Editing a helical minibinder against a Burkholderiales DUF4325 domain-containing protein

Target: MVNIHIKDLVPSASSYADGEVIFKLISEKVAAGEDVVVSFKEIPATPSAFINSAFVRLLEVTSIQNIQQHLKIVDSTKFINDLIKSRLLFASTRH

Starting binder: SALRRVARAAMKAIKAAEKAYNKELRRLARQGHKKGEKEKLDENAIEEAKQDLMDLKAFYKENLEKAAKAKDPKTQQYYIRKLRIGAMLDKQFN

Folding the sequences together gives this model.
Amino acid sequence: MVNIHIKDLVPSASSYADGEVIFKLISEKVAAGEDVVVSFKEIPATPSAFINSAFVRLLEVTSIQNIQQHLKIVDSTKFINDLIKSRLLFASTRH
Amino acid sequence: SALRRVARAAMKAIKAAEKAYNKELRRLARQGHKKGEKEKLDENAIEEAKQDLMDLKAFYKENLEKAAKAKDPKTQQYYIRKLRIGAMLDKQFN
Repeated sequence: MVNIHIKDLVPSASSYADGEVIFKLISEKVAAGEDVVVSFKEIPATPSAFINSAFVRLLEVTSIQNIQQHLKIVDSTKFINDLIKSRLLFASTRH
Repeated sequence: SALRRVARAAMKAIKAAEKAYNKELRRLARQGHKKGEKEKLDENAIEEAKQDLMDLKAFYKENLEKAAKAKDPKTQQYYIRKLRIGAMLDKQFN
């Protein structure tokens, strides 16, 4: 199990590049089926660019089922949870 | 039926998303009033979330309509499968 605190790594959590930092830390672990916990503590909102690069991009290397089973988001607002959910849904069901 | 079950799940998911969006709007308005302003980032994120909510409603409406109109079982199951992914994610990221 891996614990990632976004605020400690990319304090603004505001860009595609910020999200790539998170992606690089979690992608191989989630794809291998290791549980990963990512905390949004002290981050009340984030733009879609961050969500896209950090989490949606995981679909490039693993299945939506594997993401659902092994990626946990904690300390997030419901607002952030809904953004992650909708973006994953749209990307995983496109076409 | 499977279609009735996914339709019920879709209606619940939309309602929950609307409630969460409205709650977040109220929280941010109250927080900005109390703490001063972080307004630009929050305003952009709120507008994106509003657009995502509209897209979520369209996603469920379109796939439910296509599932209901499907003439053969394979086509119907294709659209039901998409709706089931939505239900799965709604449970995980609620």

The site was mostly helical, offering the hydrophobic target residues I64, F79, L88, L89 and F90 among the polar S48, Q68, K85, R87 and T93. The 94-residue binder met it chiefly with its second and third helices. All structures and outcomes here were computed, and none was measured. Each variant was compared with the template, the best design up to that point.

1. I46→F/F59→G changed two residues in binder helix 2: I46 lay against target F79, and F59 against target L89 and T93. The variant scored far below the template and could not be docked reliably. Glycine strips away the ring and favors helices poorly, though a bulkier residue at 46 may also have hurt.

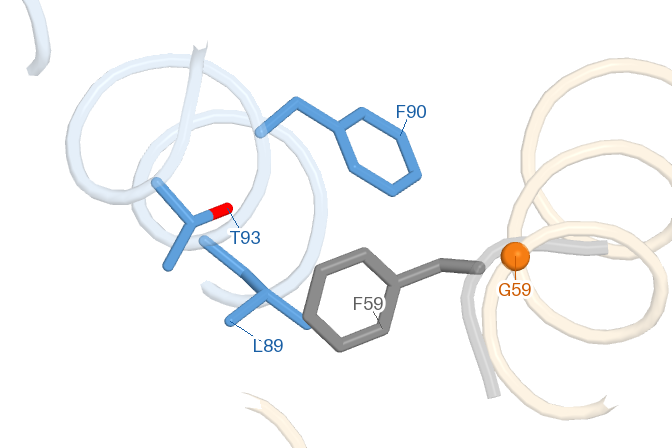
F59→G overlaid on the template pose near target L89, F90 and T93, with the old side chain gray, the new orange and target residues blue. The close-ups each come from a single predicted structure, whose polar contacts are dashed; some don't hold up in repeat predictions, and the text doesn't count them.

2. F59→Y/Y78→K altered the same ring and replaced a helix 3 tyrosine that hydrogen-bonded to the backbone of target H95. A much weaker binder was predicted. Y59 still reached target L89 and T93, but K78 found no lasting partner and binder K82 let go of target T93. This edge of the interface apparently loosened, through either edit or both.

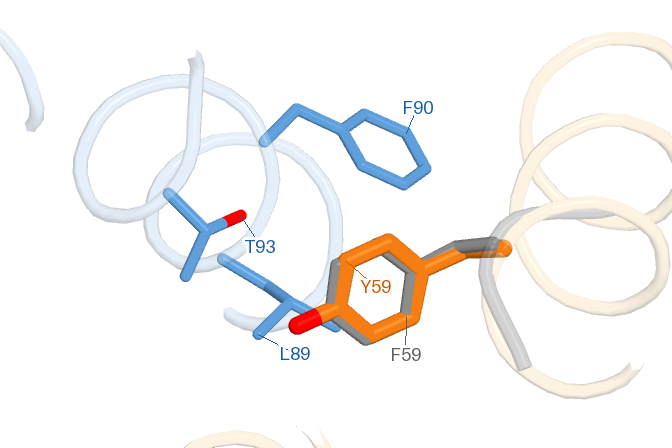
F59→Y beside target L89, F90 and T93.

3. In Y60→N/K82→W, the tyrosine had only grazed target L89, while the lysine had leaned on target T93 and hydrogen-bonded to its backbone. The pair scored far lower, with no dependable pose. Tryptophan may fit poorly where a flexible lysine lay, or Y60 may have supported the binder's own fold.

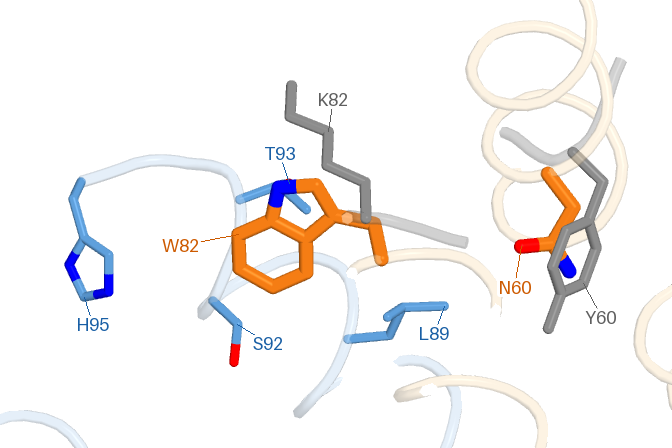
K82→W and Y60→N with target L89, S92, T93 and H95.

4. E48→I/Q92→A replaced residues at opposite ends of the site, which packed against and hydrogen-bonded to target S48 and Q68, respectively. The result was expected to be a far weaker binder, and its placement was uncertain. Neither new side chain can hydrogen-bond, and the cost could have come from either end.

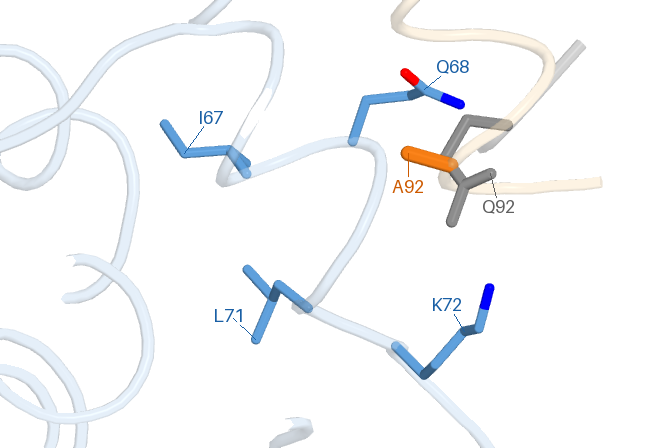
Q92→A near target I67, Q68, L71 and K72.

5. L56→Y/K82→E changed a leucine that brushed target L89 and F90, along with the lysine on target T93. This scored well below the template, without a convincing complex. Glutamate cannot donate a hydrogen bond to a backbone carbonyl as lysine can, and tyrosine may have crowded position 56.

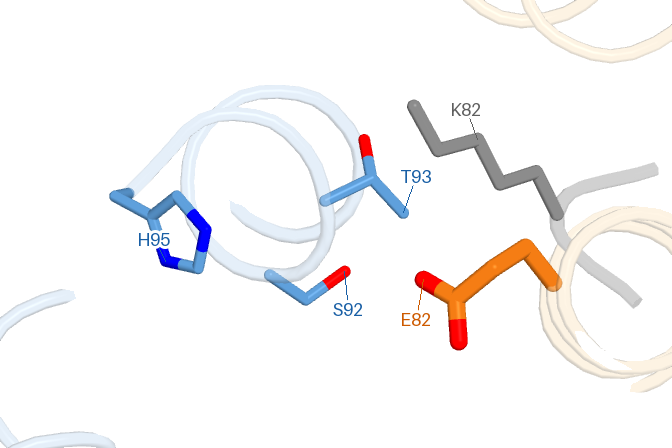
K82→E near target S92, T93 and H95.

6. L56→N/L89→Y paired that lightly engaged leucine with binder L89, which nestled against target I64, L88 and L89. Predicted binding was much weaker, and no clear pose emerged. Both edits put polar groups by hydrophobic surface, and tyrosine was perhaps too large as well.

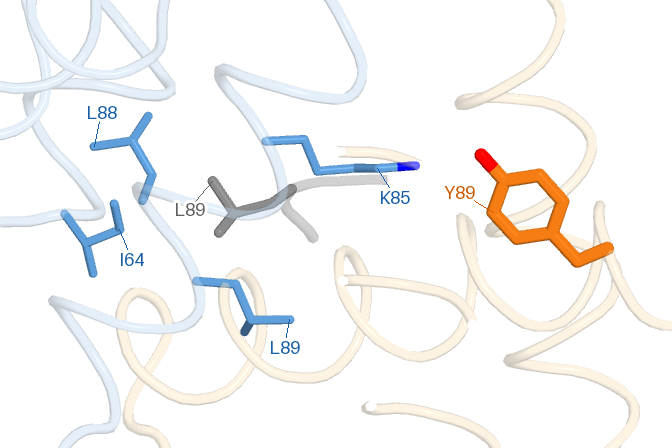
L89→Y overlaid on the template pose, with target I64, K85, L88 and L89.

7. F59→Q/Y78→F revisited the ring on target L89 and T93 and the tyrosine bonded to target H95. The variant fell far below the template and lacked a trustworthy pose. Glutamine seemed a poor substitute for a broad nonpolar face, although the missing hydroxyl at 78 could have contributed.

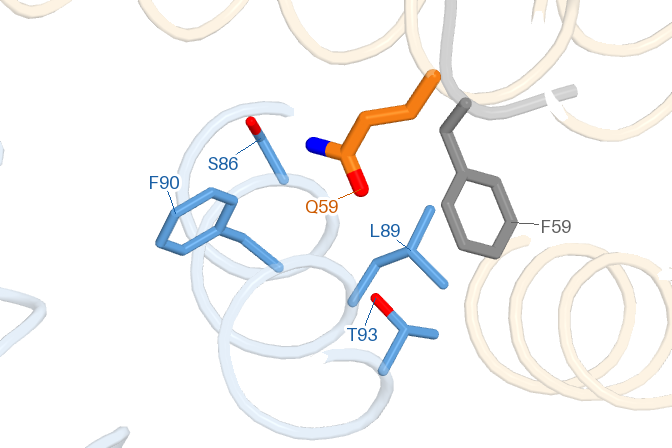
F59→Q with target S86, L89, F90 and T93.

8. A45→V/M88→Q edited an alanine touching target F79 and a methionine resting on target I64 and Q68. It scored above the template and replaced it. V45 reached target T46 and P47 as well as F79, while Q88 only skimmed Q68. Binder L89 traded target I64 for Q68 and A20 gained target D82; I46 lost F79, and D52 lost its hydrogen bond to target S86. Valine plausibly filled spare room, but the edits were never separated.

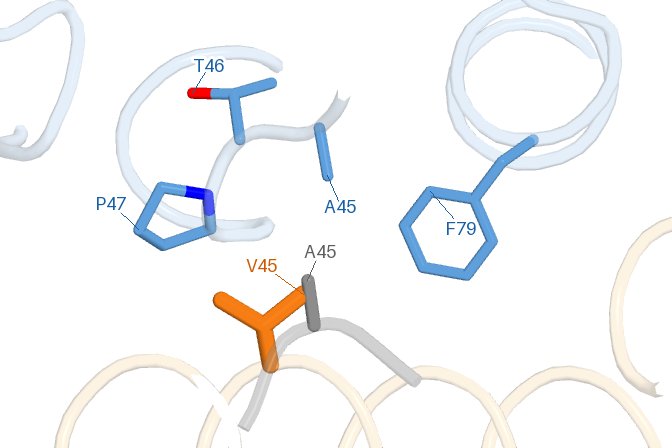
A45→V beside target A45, T46, P47 and F79.

9. I85→S/L89→D changed neighboring turns of helix 3, where I85 covered target L89 and T93, and binder L89 met target Q68, L88 and L89. The variant was expected to bind far more weakly and had no reliable pose. A hydroxyl and a carboxylate would probably be costly to bury against leucines.

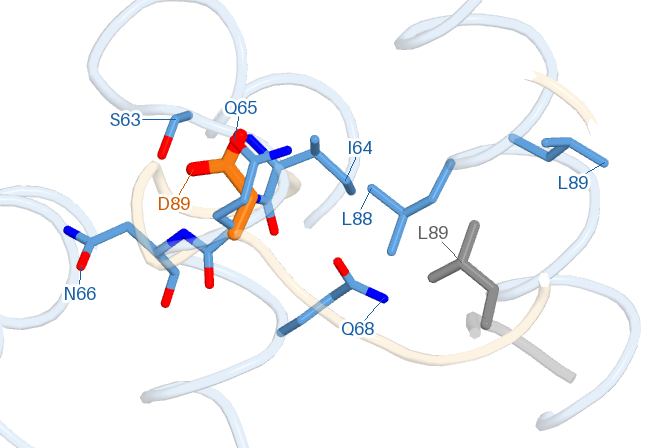
L89→D overlaid on the template pose, with target I64, Q68, L88 and L89 among the residues shown.

10. I85→L/L89→E addressed the same two residues over the target's leucine patch. It too scored far lower, its docking unresolved. Since position 85 stayed hydrophobic, the charge at 89 was the likelier culprit, though isoleucine's shape might also matter.

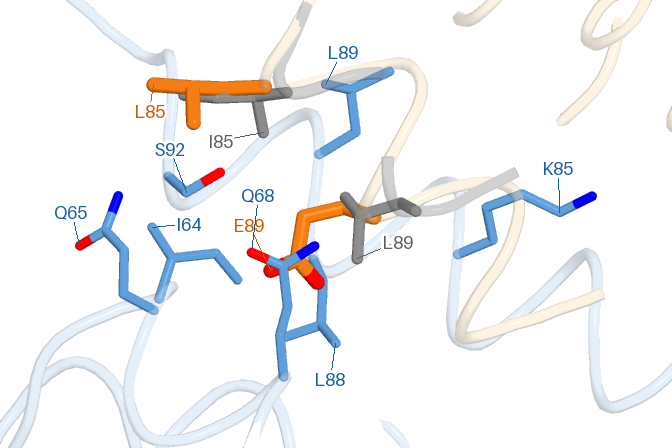
L89→E and I85→L overlaid on the template pose, near target Q68, K85, L88 and L89.

11. A49→W/F93→S replaced an alanine against target F79 and a phenylalanine in the binder's tail, surrounded by target I73, N81, I84, K85 and L88. The prediction was a much weaker binder with no settled position. Serine would presumably leave that pocket empty, while tryptophan could collide with F79.

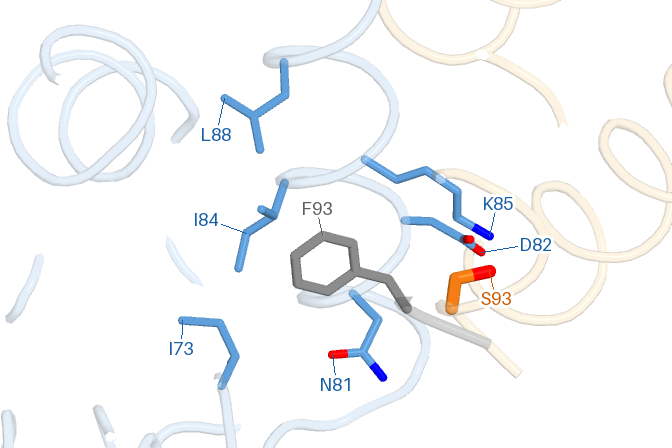
F93→S overlaid on the template pose, near target I73, N81, I84, K85 and L88.

12. V45→M/F93→L changed the valine on target T46, P47 and F79, together with the same pocket residue. Although both stayed hydrophobic, the variant scored far below the template and gave no credible pose. Shape probably mattered: leucine is smaller than the ring, and methionine longer than valine.

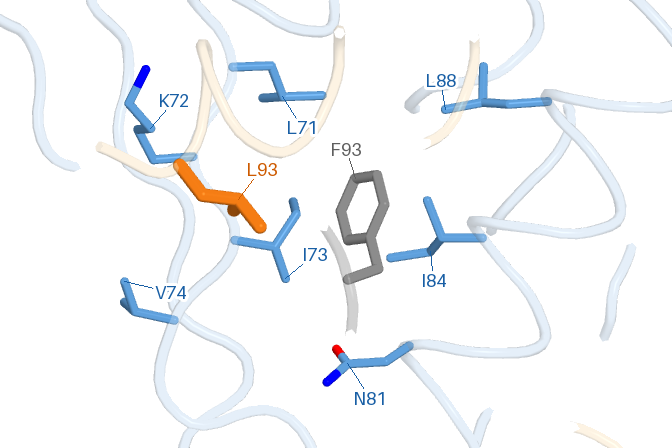
F93→L overlaid on the template pose, near target L71, I73, I84 and L88.

13. R5→K/Q92→N edited a helix 1 arginine with no persistent target contact and the glutamine that lay on target Q68 and bonded to its backbone. This was expected to be a stronger binder and became the template. K5 stayed off the target, and N92 touched Q68 without the hydrogen bond. Binder F93 gained target L71, D52 gained F90 and E48 packed on S48. Binder A20 lost target D82, R27 lost P44 and Y78 lost its H95 bond, so neither that bond nor Q92's appeared essential. The shorter amide may have let the tail settle, though the contacts did not establish a cause.

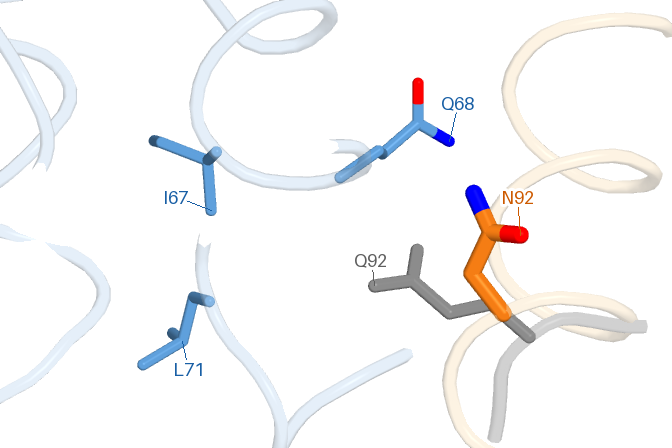
Q92→N beside target I67, Q68 and L71.

14. G86→M/N94→Q changed a helix 3 glycine just touching target L89 and the last residue, whose backbone hydrogen-bonded to target N81. The score dropped far below the template's. The binder shifted, with M86 against target L89 and Q94 bonded backbone to backbone with target I73. Binder Y21 and L25 replaced E24 and L41 on target F79 and P47, binder L89 gained K85, and A20 left K78. Methionine may have wedged the surfaces out of register.

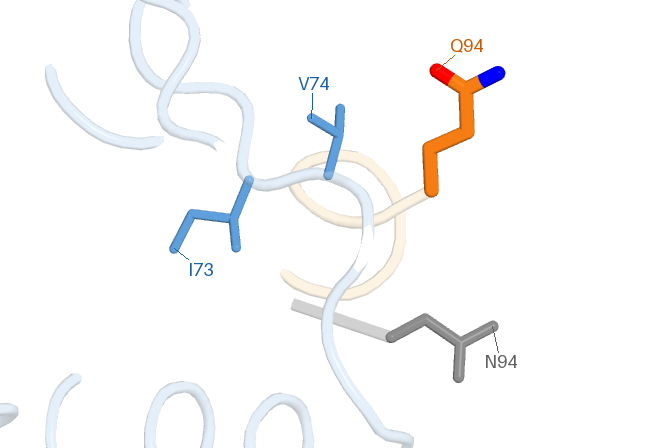
N94→Q near target I73 and V74, with the old binder overlaid on the new pose.

15. D55→E/N94→Q combined the same terminal edit with a longer acid in helix 2, where D55 lay on target F90. It scored about level with the template, which was kept. E55 retained F90, and Q94 retained the backbone bond to N81. That tolerance suggested M86 had caused the previous variant's drop.

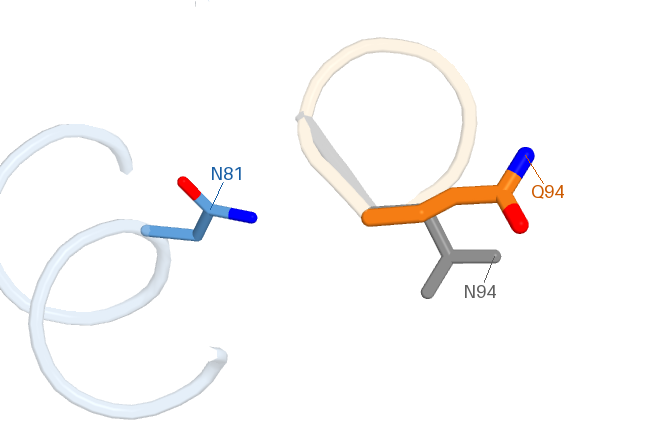
N94→Q beside target N81.

16. L56→M/L89→A changed the leucine now packed against target F90 and the one on target Q68, L88 and L89. Expected binding was far weaker, with no secure pose. Alanine probably left a gap over the target's leucines, although methionine's share could not be separated.

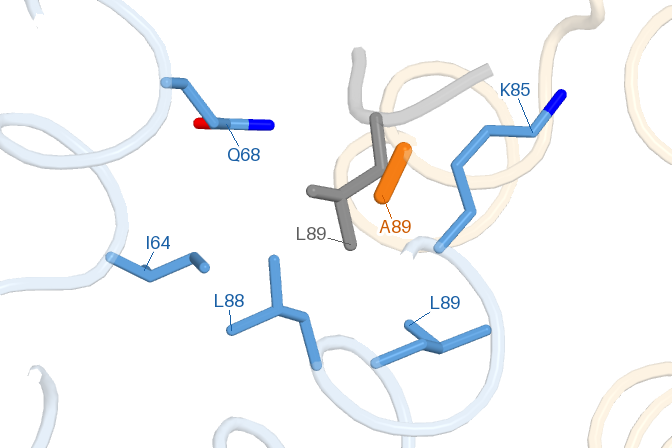
L89→A overlaid on the template pose, with target I64, Q68, K85, L88 and L89.

The best design was variant 13, carrying R5→K/A45→V/M88→Q/Q92→N. It scored above the start, and its interface was predicted with confidence.

Final binder: SALRKVARAAMKAIKAAEKAYNKELRRLARQGHKKGEKEKLDENVIEEAKQDLMDLKAFYKENLEKAAKAKDPKTQQYYIRKLRIGAQLDKNFN

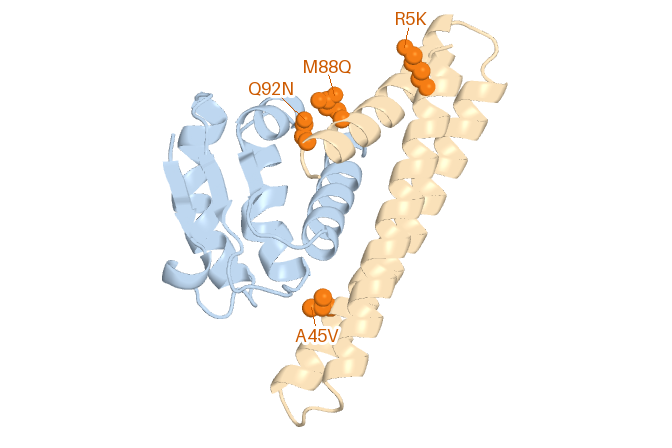
The final complex, with the target pale blue, the binder pale orange and side chains that differ from the start as orange spheres.

Because every variant carried two edits, preferences at single positions remained inferences. The predictions favored a closely fitted hydrophobic center: binder L89 on target L88 and L89, binder F59 and I85 on target L89 and T93, L56 on target F90, and the F93 ring among target L71, I73, K85 and L88. Around target F79 they favored compact nonpolar residues, namely V45, I46 and A49.

At the rim, the favored design kept binder E48 hydrogen-bonded to target S48 and K82 against T93, with the amides Q88 and N92 beside Q68. Binder D52 and D90 formed salt bridges with target R87 and K85, though neither was edited. Positions 55 and 94 tolerated slightly longer side chains of the same kind. The predictions argued against charge or a change of size at 89, losing the ring at 59 or 93, tryptophan or glutamate at 82, and added bulk at 49 or 86.